User: The target is an archaeal lipoate--protein ligase: MHTQAMEKVEGGKLLVIKVDFGDKIEKVDITGDFFAHPEESIKEIEKRLAGIKKDFDEKEIAEELQKVIAEKGYQLIGLDAAAIARVLKKAVDQK

The starting binder is a nanobody: EVQLVESGGGVVQPGGSLRLSCVASRIDYEIYLMAWYRQTPGNQRDWLATISFLRYTDYADSVKGRFTVSRDNAKNTVYLQMNSLRPEDTALYYCRDEIEEYWGQGTLVTVSS

Modelled complex:
Amino acid sequence: MHTQAMEKVEGGKLLVIKVDFGDKIEKVDITGDFFAHPEESIKEIEKRLAGIKKDFDEKEIAEELQKVIAEKGYQLIGLDAAAIARVLKKAVDQK
Amino acid sequence: EVQLVESGGGVVQPGGSLRLSCVASRIDYEIYLMAWYRQTPGNQRDWLATISFLRYTDYADSVKGRFTVSRDNAKNTVYLQMNSLRPEDTALYYCRDEIEEYWGQGTLVTVSS
């Protein structure tokens, strides 16, 4: 399946997540009106989401992403782990 | 340029156990979605297990309950714990990067009495 979801976050900034999935997430594409440093940080977050079950627990994924963001020192403005997990869940839950 | 390196293969009796390891040849290469496969002569490579960076796992029915895939992200290493080994588990075992599609060279497991 290929789906997408979007959300306007605080300040009117857009977050868009496109996902390819079967029983598991195959590919994630995160775009929007945010700043990410280093440049590769979003791609590395996308790769970490590959292979999780589509019925993942939103809070668990948000917590794991926050650990990664903290450990790697990613600087994200207009985007955070909770928003990624929330919009990803919306995308996979579309029917 | 990036090579995956399997280790831990050897000769073991039926019922025995082995633990395989997989690392990248470059210290700066981070592994994400990883899988184990095996191959016998004259056959294609068979998928055995997959592990995500966040430790979500999946197994082929033929090894479920006997094999366990795991990872140590601090060491950038993936493992395959093989228990209750049988002669039919004799094969060349490969790890594969499922995102970049890199293969290792393989490590041989022989299960014989």
């Amino acid at each position: 399946m290929h789906t997408q979801a979007m959300e306007k976050v605080e300040g009117g900034k857009l977050l868009v997540i496109k996902v390819d999935f079967g029983d598991k997430i195959e590919k994630v594409d995160i775009t929007g009106d945010f700043f990410a440093h280093p440049e590769e940080s979003i791609k590395e977050i996308e790769k970490r989401l590959a292979g999780i079950k589509k019925d993942f627990d939103e809070k668990e994924i948000a917590e794991e992403l926050q650990k990664v963001i903290a450990e790697k020192g990613y600087q994200l403005i207009g985007l955070d782990a909770a928003a990624i997990a929330r919009v990803l869940k919306k995308a996979v839950d579309q029917k | 340029e990036v090579q995956l390196v399997e280790s831990g293969g050897g000769v073991v009796q039926p019922g025995g156990s082995l633990r395989l390891s997989c690392v990248a040849s470059r210290i700066d290469y981070e592994i994400y979605l990883m899988a184990w496969y095996r191959q016998t002569p004259g056959n294609q490579r068979d998928w055995l297990a997959t592990i995500s960076f966040l430790r979500y796992t999946d197994y082929a029915d033929s090894v479920k309950g006997r094999f366990t895939v795991s990872r140590d992200n601090a060491k950038n290493t993936v493992y395959l714990q093989m228990n209750s080994l049988r002669p039919e588990d004799t094969a060349l075992y490969y790890c594969r990067d499922e995102i970049e599609e890199y293969w290792g060279q393989g490590t041989l497991v022989t299960v014989s009495s």

Where do they meet?

Model: All structures and binding outcomes here are computed predictions, not measurements. Numbering is sequential along each chain, with no antibody scheme.

The target site includes helical residues such as K47, R48, E64, L65 and V68, the A50 to K53 loop, and K24 on a strand. In the binder's CDR1, E30 forms salt bridges with target R48 and K72, while Y32 and L33 lie against the surface. CDR2 contributes S52, F53, L54, Y56 and D58. In CDR3, I99 and E100 meet target K47.

User: Does F53W make this a better or a worse binder?

Model: A better binder, by prediction. Binder F53 rests against target R48, and tryptophan keeps that contact while also reaching V68. The larger ring probably helps by covering more nonpolar surface. This candidate becomes the current lead.

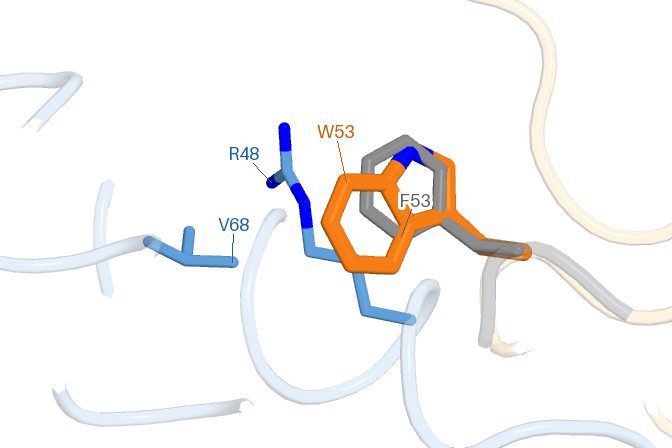
F53W beside target R48 and V68, with the old side chain gray, the new one orange and target residues blue. The close-ups each come from a single predicted structure, whose polar contacts are dashed; some don't hold up in repeat predictions, and the text doesn't count them.

User: Does L33I reduce how well the binder holds on?

Model: Yes, the predicted hold is reduced, so L33 stays. Both side chains touch target A50, and the contacts do not explain the difference.

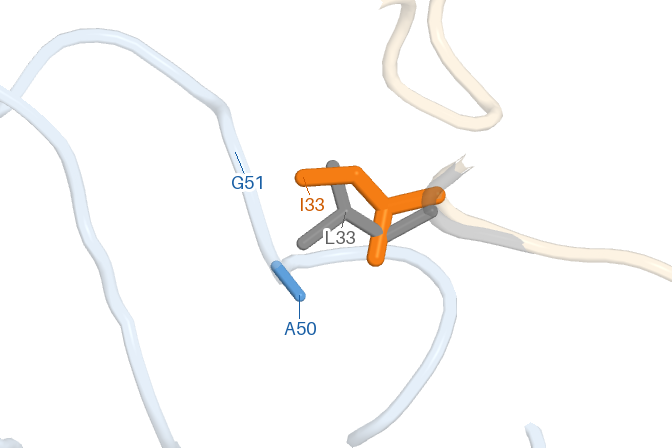
L33I beside target A50 and G51.

User: Is the L54F candidate likely to gain or lose affinity?

Model: Likely neither; predicted affinity holds. Binder L54 touches target I52 and E64, and phenylalanine adds R48, L49 and L65. Elsewhere, a salt bridge between binder D58 and target K24 disappears. The wider contact brings no net benefit, and the current lead stands.

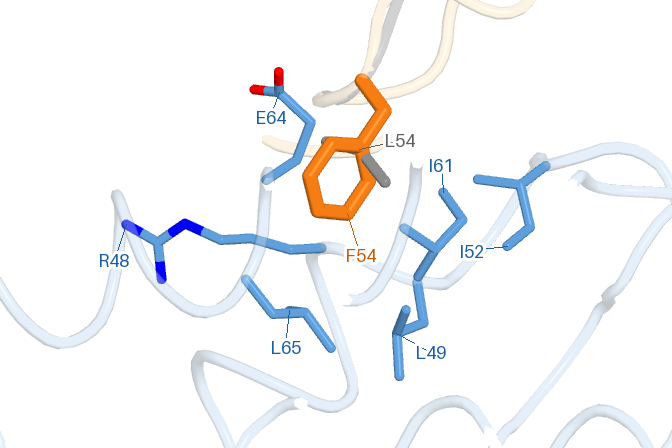
L54F among target R48, L49, I52, E64 and L65.

User: Is the binder better or worse with E30R+S52W?

Model: Far worse in the prediction, and the pair is dropped. The candidate cannot be placed reliably on the target, so its contacts are unknown. Arginine would put a positive charge where binder E30 pairs with target R48 and K72, and tryptophan may be too bulky where the small S52 meets target G51. Either could be responsible.

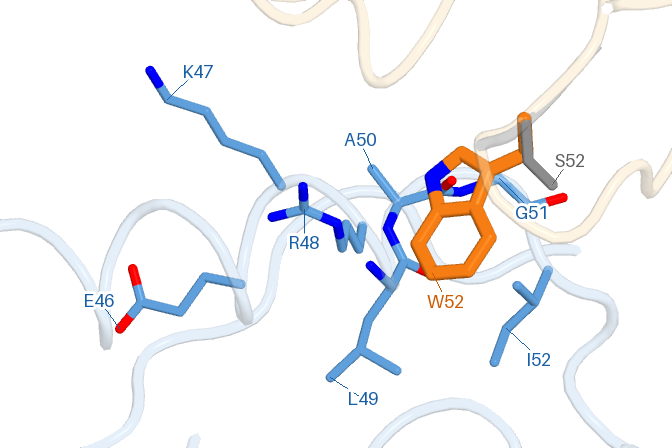
S52W laid onto the earlier design's pose, near target residues E46 to I52.

User: Does Y32H+W53H loosen the binder's hold?

Model: Yes, the modelled hold is greatly reduced, and neither mutation is kept. Binder H32 retains the tyrosine's contacts with target K47 and R48 and adds hydrogen bonds to E44 and R48. Binder H53 stays against R48 but loses V68. Smaller, more polar rings may cover this surface less well despite the new bonds, though the two effects cannot be separated.

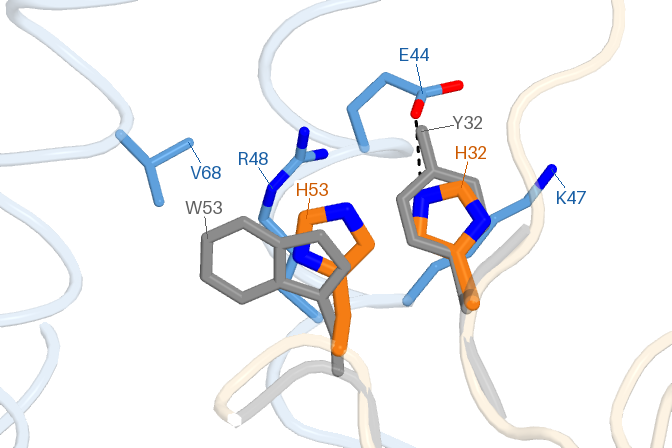
Y32H+W53H with target E44, K47, R48 and V68.

User: Assess whether D58Y is likely to gain or lose affinity.

Model: It is predicted to gain affinity. Binder D58 touches only target K24, forming a salt bridge. Tyrosine gives up that charge pairing but lies against K24, G51 and K53, and hydrogen bonds to the backbone of the last two. Its length and hydroxyl seem well suited to gripping this loop. The current lead now carries F53W+D58Y.

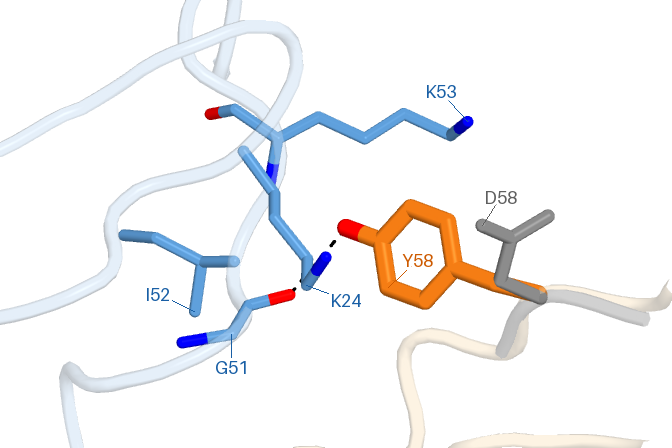
D58Y with target K24, G51, I52 and K53.

User: Does Y56F+E100R give a better or a worse binder?

Model: A far worse one, as computed, so the current lead is unchanged. Binder F56 keeps the tyrosine's contacts with target I52 and K53. At binder position 100, a salt bridge to target K47 gives way to two neighbouring positive charges. Repulsion is a plausible cause, but the missing hydroxyl at 56 may also matter.

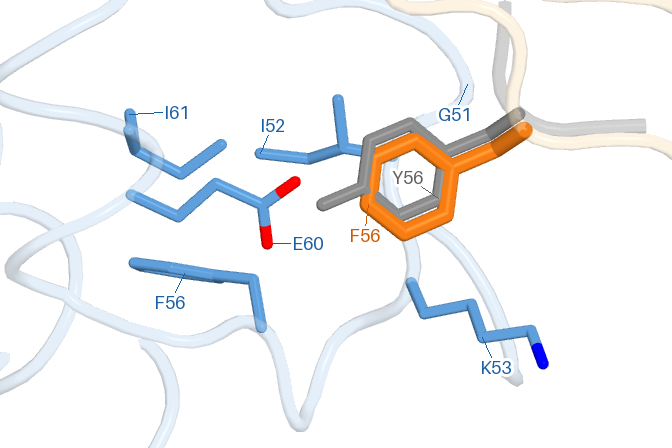
Y56F near target I52, K53, E60 and I61.

User: Is the hold on the target reduced by L54Y+Y56N?

Model: Yes, the predicted hold falls sharply, and the candidate is set aside. Binder Y54 keeps target I52 and E64 and adds R48. However, where the ring of binder Y56 lies against target I52 and K53, asparagine only grazes the loop. Losing that ring is a likely cost, although neither mutation is tested alone.

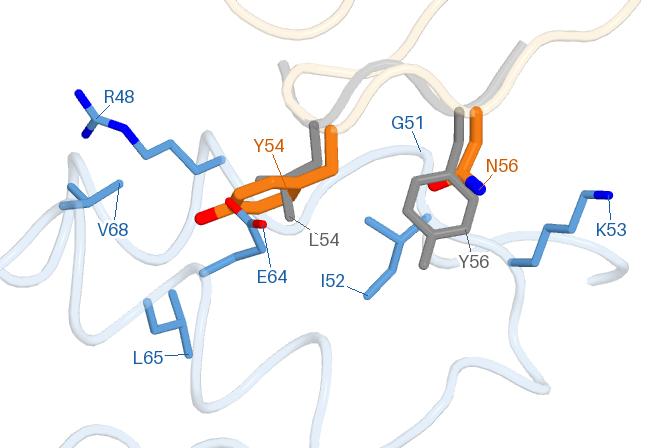
L54Y+Y56N with target R48, G51, I52, K53 and E64.

User: Should S52T+Y56H gain or lose affinity?

Model: It is expected to lose a great deal, so neither mutation carries forward. Binder T52 touches target I52 as well as G51, while H56 keeps target I52 but loses K53. Nearby, binder L54 gains target I61, and Y58 stops resting on G51. The fit along the loop appears disturbed, by one mutation or both.

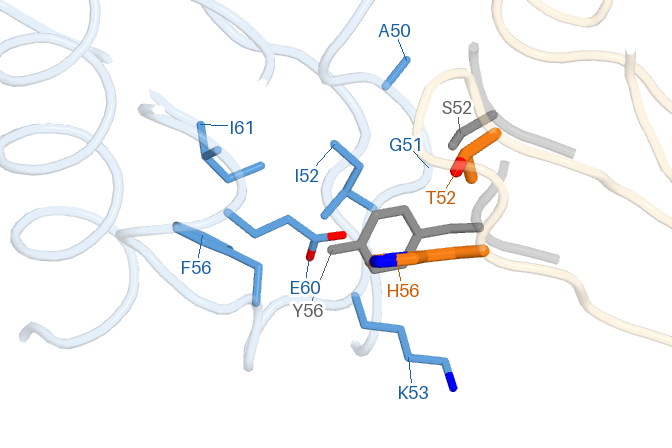
S52T+Y56H near target G51, I52, K53 and I61.

User: With Y58 present, does L54F make the binder better or worse?

Model: Neither; the prediction stays comparable. Phenylalanine again adds target R48, L49 and L65 to the leucine's I52 and E64. Touching more residues does not by itself improve a design, and the current lead keeps L54.

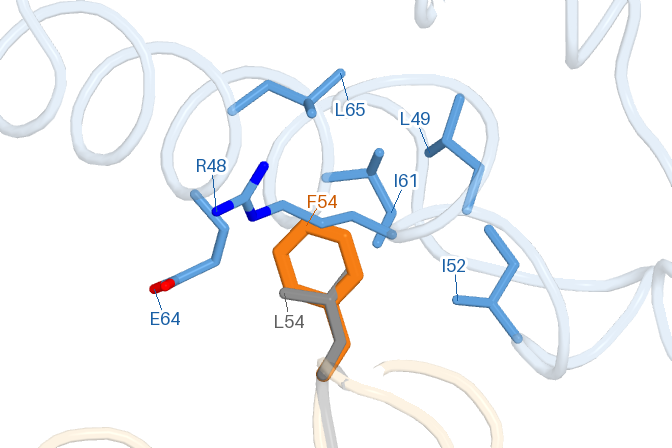
L54F beside target R48, L49, I52, E64 and L65.

User: Does Y58I weaken the hold?

Model: Yes, the computed hold is much weaker, so Y58 stays. Isoleucine touches only target K24, giving up both the packing and the backbone hydrogen bonds at G51 and K53. A nonpolar side chain apparently cannot replace the tyrosine's reach and hydrogen bonding.

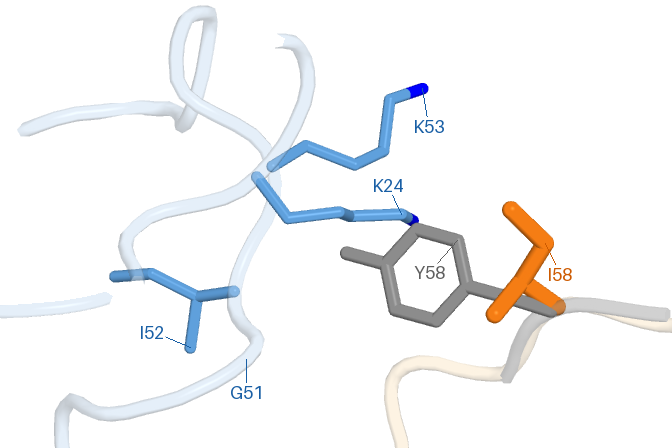
Y58I with target K24, G51, I52 and K53.

User: Is L33E+W53Y likely to raise or lower affinity?

Model: Likely neither; modelled affinity is about the same. Binder E33 keeps target A50 and adds a salt bridge with K24, while binder Y53 keeps R48 but loses V68. A gain and a loss may cancel, or both may be small. The current lead stands.

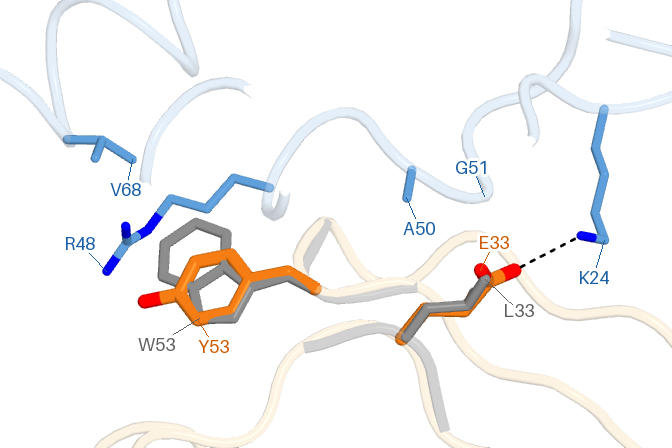
L33E+W53Y with target K24, R48, A50 and V68.

User: Does I31L+Y58K turn this into a better or a worse binder?

Model: A worse binder, by prediction, and it is not kept. Neither residue at binder position 31 makes steady contact with the target. Lysine at 58 loses the tyrosine's grip on target G51 and K53 and only brushes K24. That loss is the likelier cause, though an indirect effect of I31L remains possible.

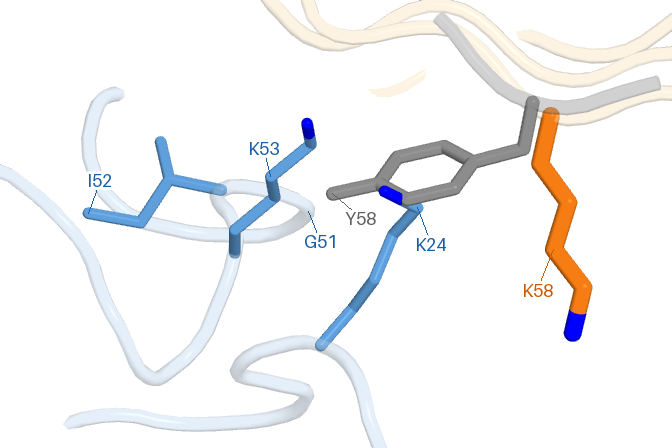
Y58K near target K24, G51, I52 and K53.

User: Does S52T alone reduce the hold?

Model: Yes, the predicted hold drops steeply, so S52 stays. Threonine still touches target G51, but its neighbours' contacts change. Binder Y56 loses target K53 while gaining a hydrogen bond to E60, and binder Y58 no longer rests on G51. This suggests that even one extra methyl group unsettles the tyrosines along the loop.

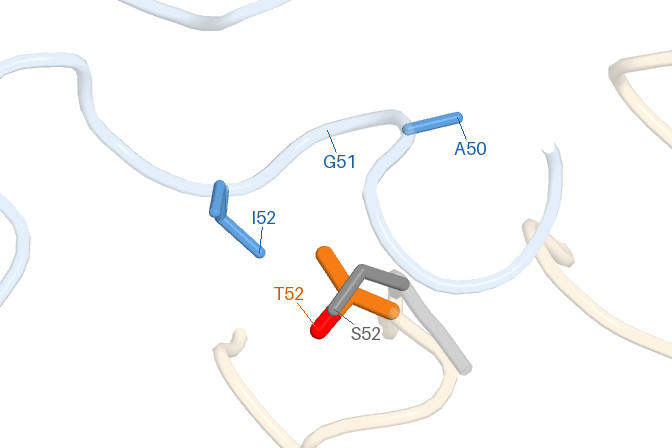
S52T beside target A50, G51 and I52.

User: Assess whether W53Y+L54F is likely to gain or lose affinity.

Model: It is expected to gain affinity, and it becomes the current lead. Binder Y53 keeps target R48 and releases V68. Binder F54 keeps E64, leaves I52, and picks up R48, L65 and V68. Since L54F is neutral beside W53, the smaller ring at 53 may let phenylalanine settle against L65 and V68. W53Y is not tested alone, so that cooperation is an inference.

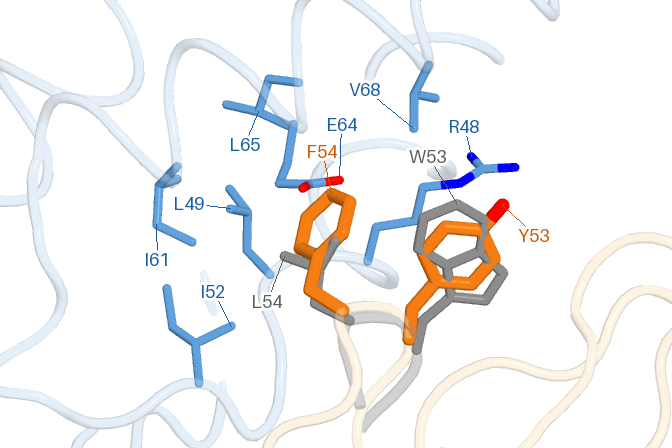
W53Y+L54F among target R48, I52, E64, L65 and V68.

User: Does Y53F+F54L leave the binder better or worse?

Model: Worse, as modelled, so the current lead keeps Y53 and F54. Binder F53 still lies against target R48, but leucine at 54 returns to I52 and E64, losing R48, L65 and V68. Reduced coverage of the helices may explain this, as may the missing hydroxyl at 53.

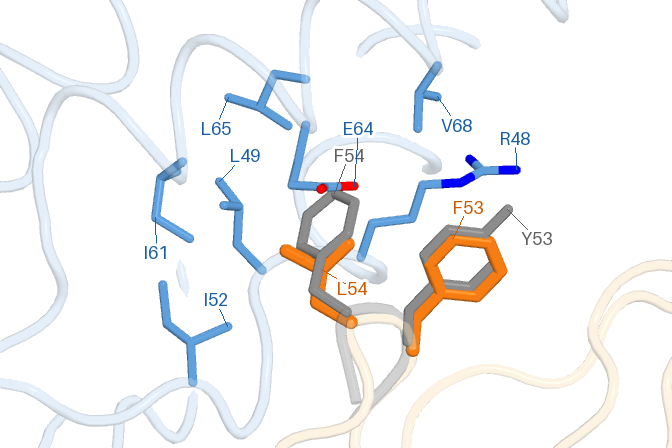
Y53F+F54L among target R48, I52, E64, L65 and V68.

User: Which design is best overall?

Model: The one carrying F53Y+L54F+D58Y relative to the start. It is predicted to bind far better than the starting nanobody, and its interface is modelled with confidence.

Its sequence is: EVQLVESGGGVVQPGGSLRLSCVASRIDYEIYLMAWYRQTPGNQRDWLATISYFRYTYYADSVKGRFTVSRDNAKNTVYLQMNSLRPEDTALYYCRDEIEEYWGQGTLVTVSS

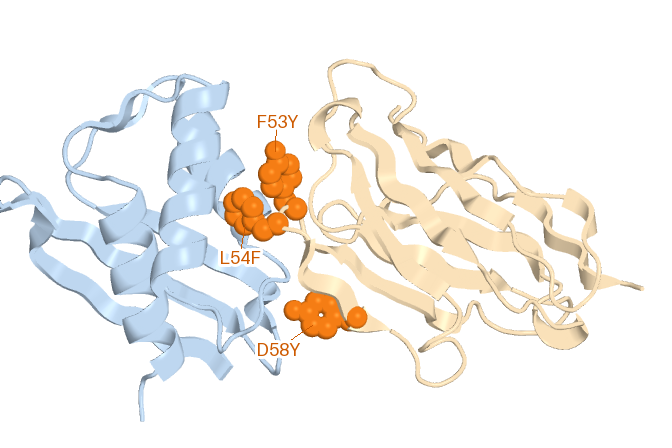
The whole final complex, with the target pale blue, the binder pale orange and the F53Y+L54F+D58Y side chains as orange spheres.

User: What does this target want from a binder?

Model: The predictions favor an aromatic CDR2 around a small S52. Binder Y58 reaches the backbone of target G51 and K53, and Y56 covers I52, K53 and I61. Binder Y53 and F54 do best as a pair, with tyrosine on target R48 and phenylalanine extending to L65 and V68. Around them, the favored design keeps acidic E30 and E100 facing target R48, K72 and K47, with Y32, L33 and I99 supplying further packing.

The predictions disfavor isoleucine at binder position 33 or 58, and even the modest bulk of threonine at 52. Positive charges at 30, 58 or 100 and smaller polar residues at 32, 53 or 56 also look best avoided, although that evidence comes only from paired mutations.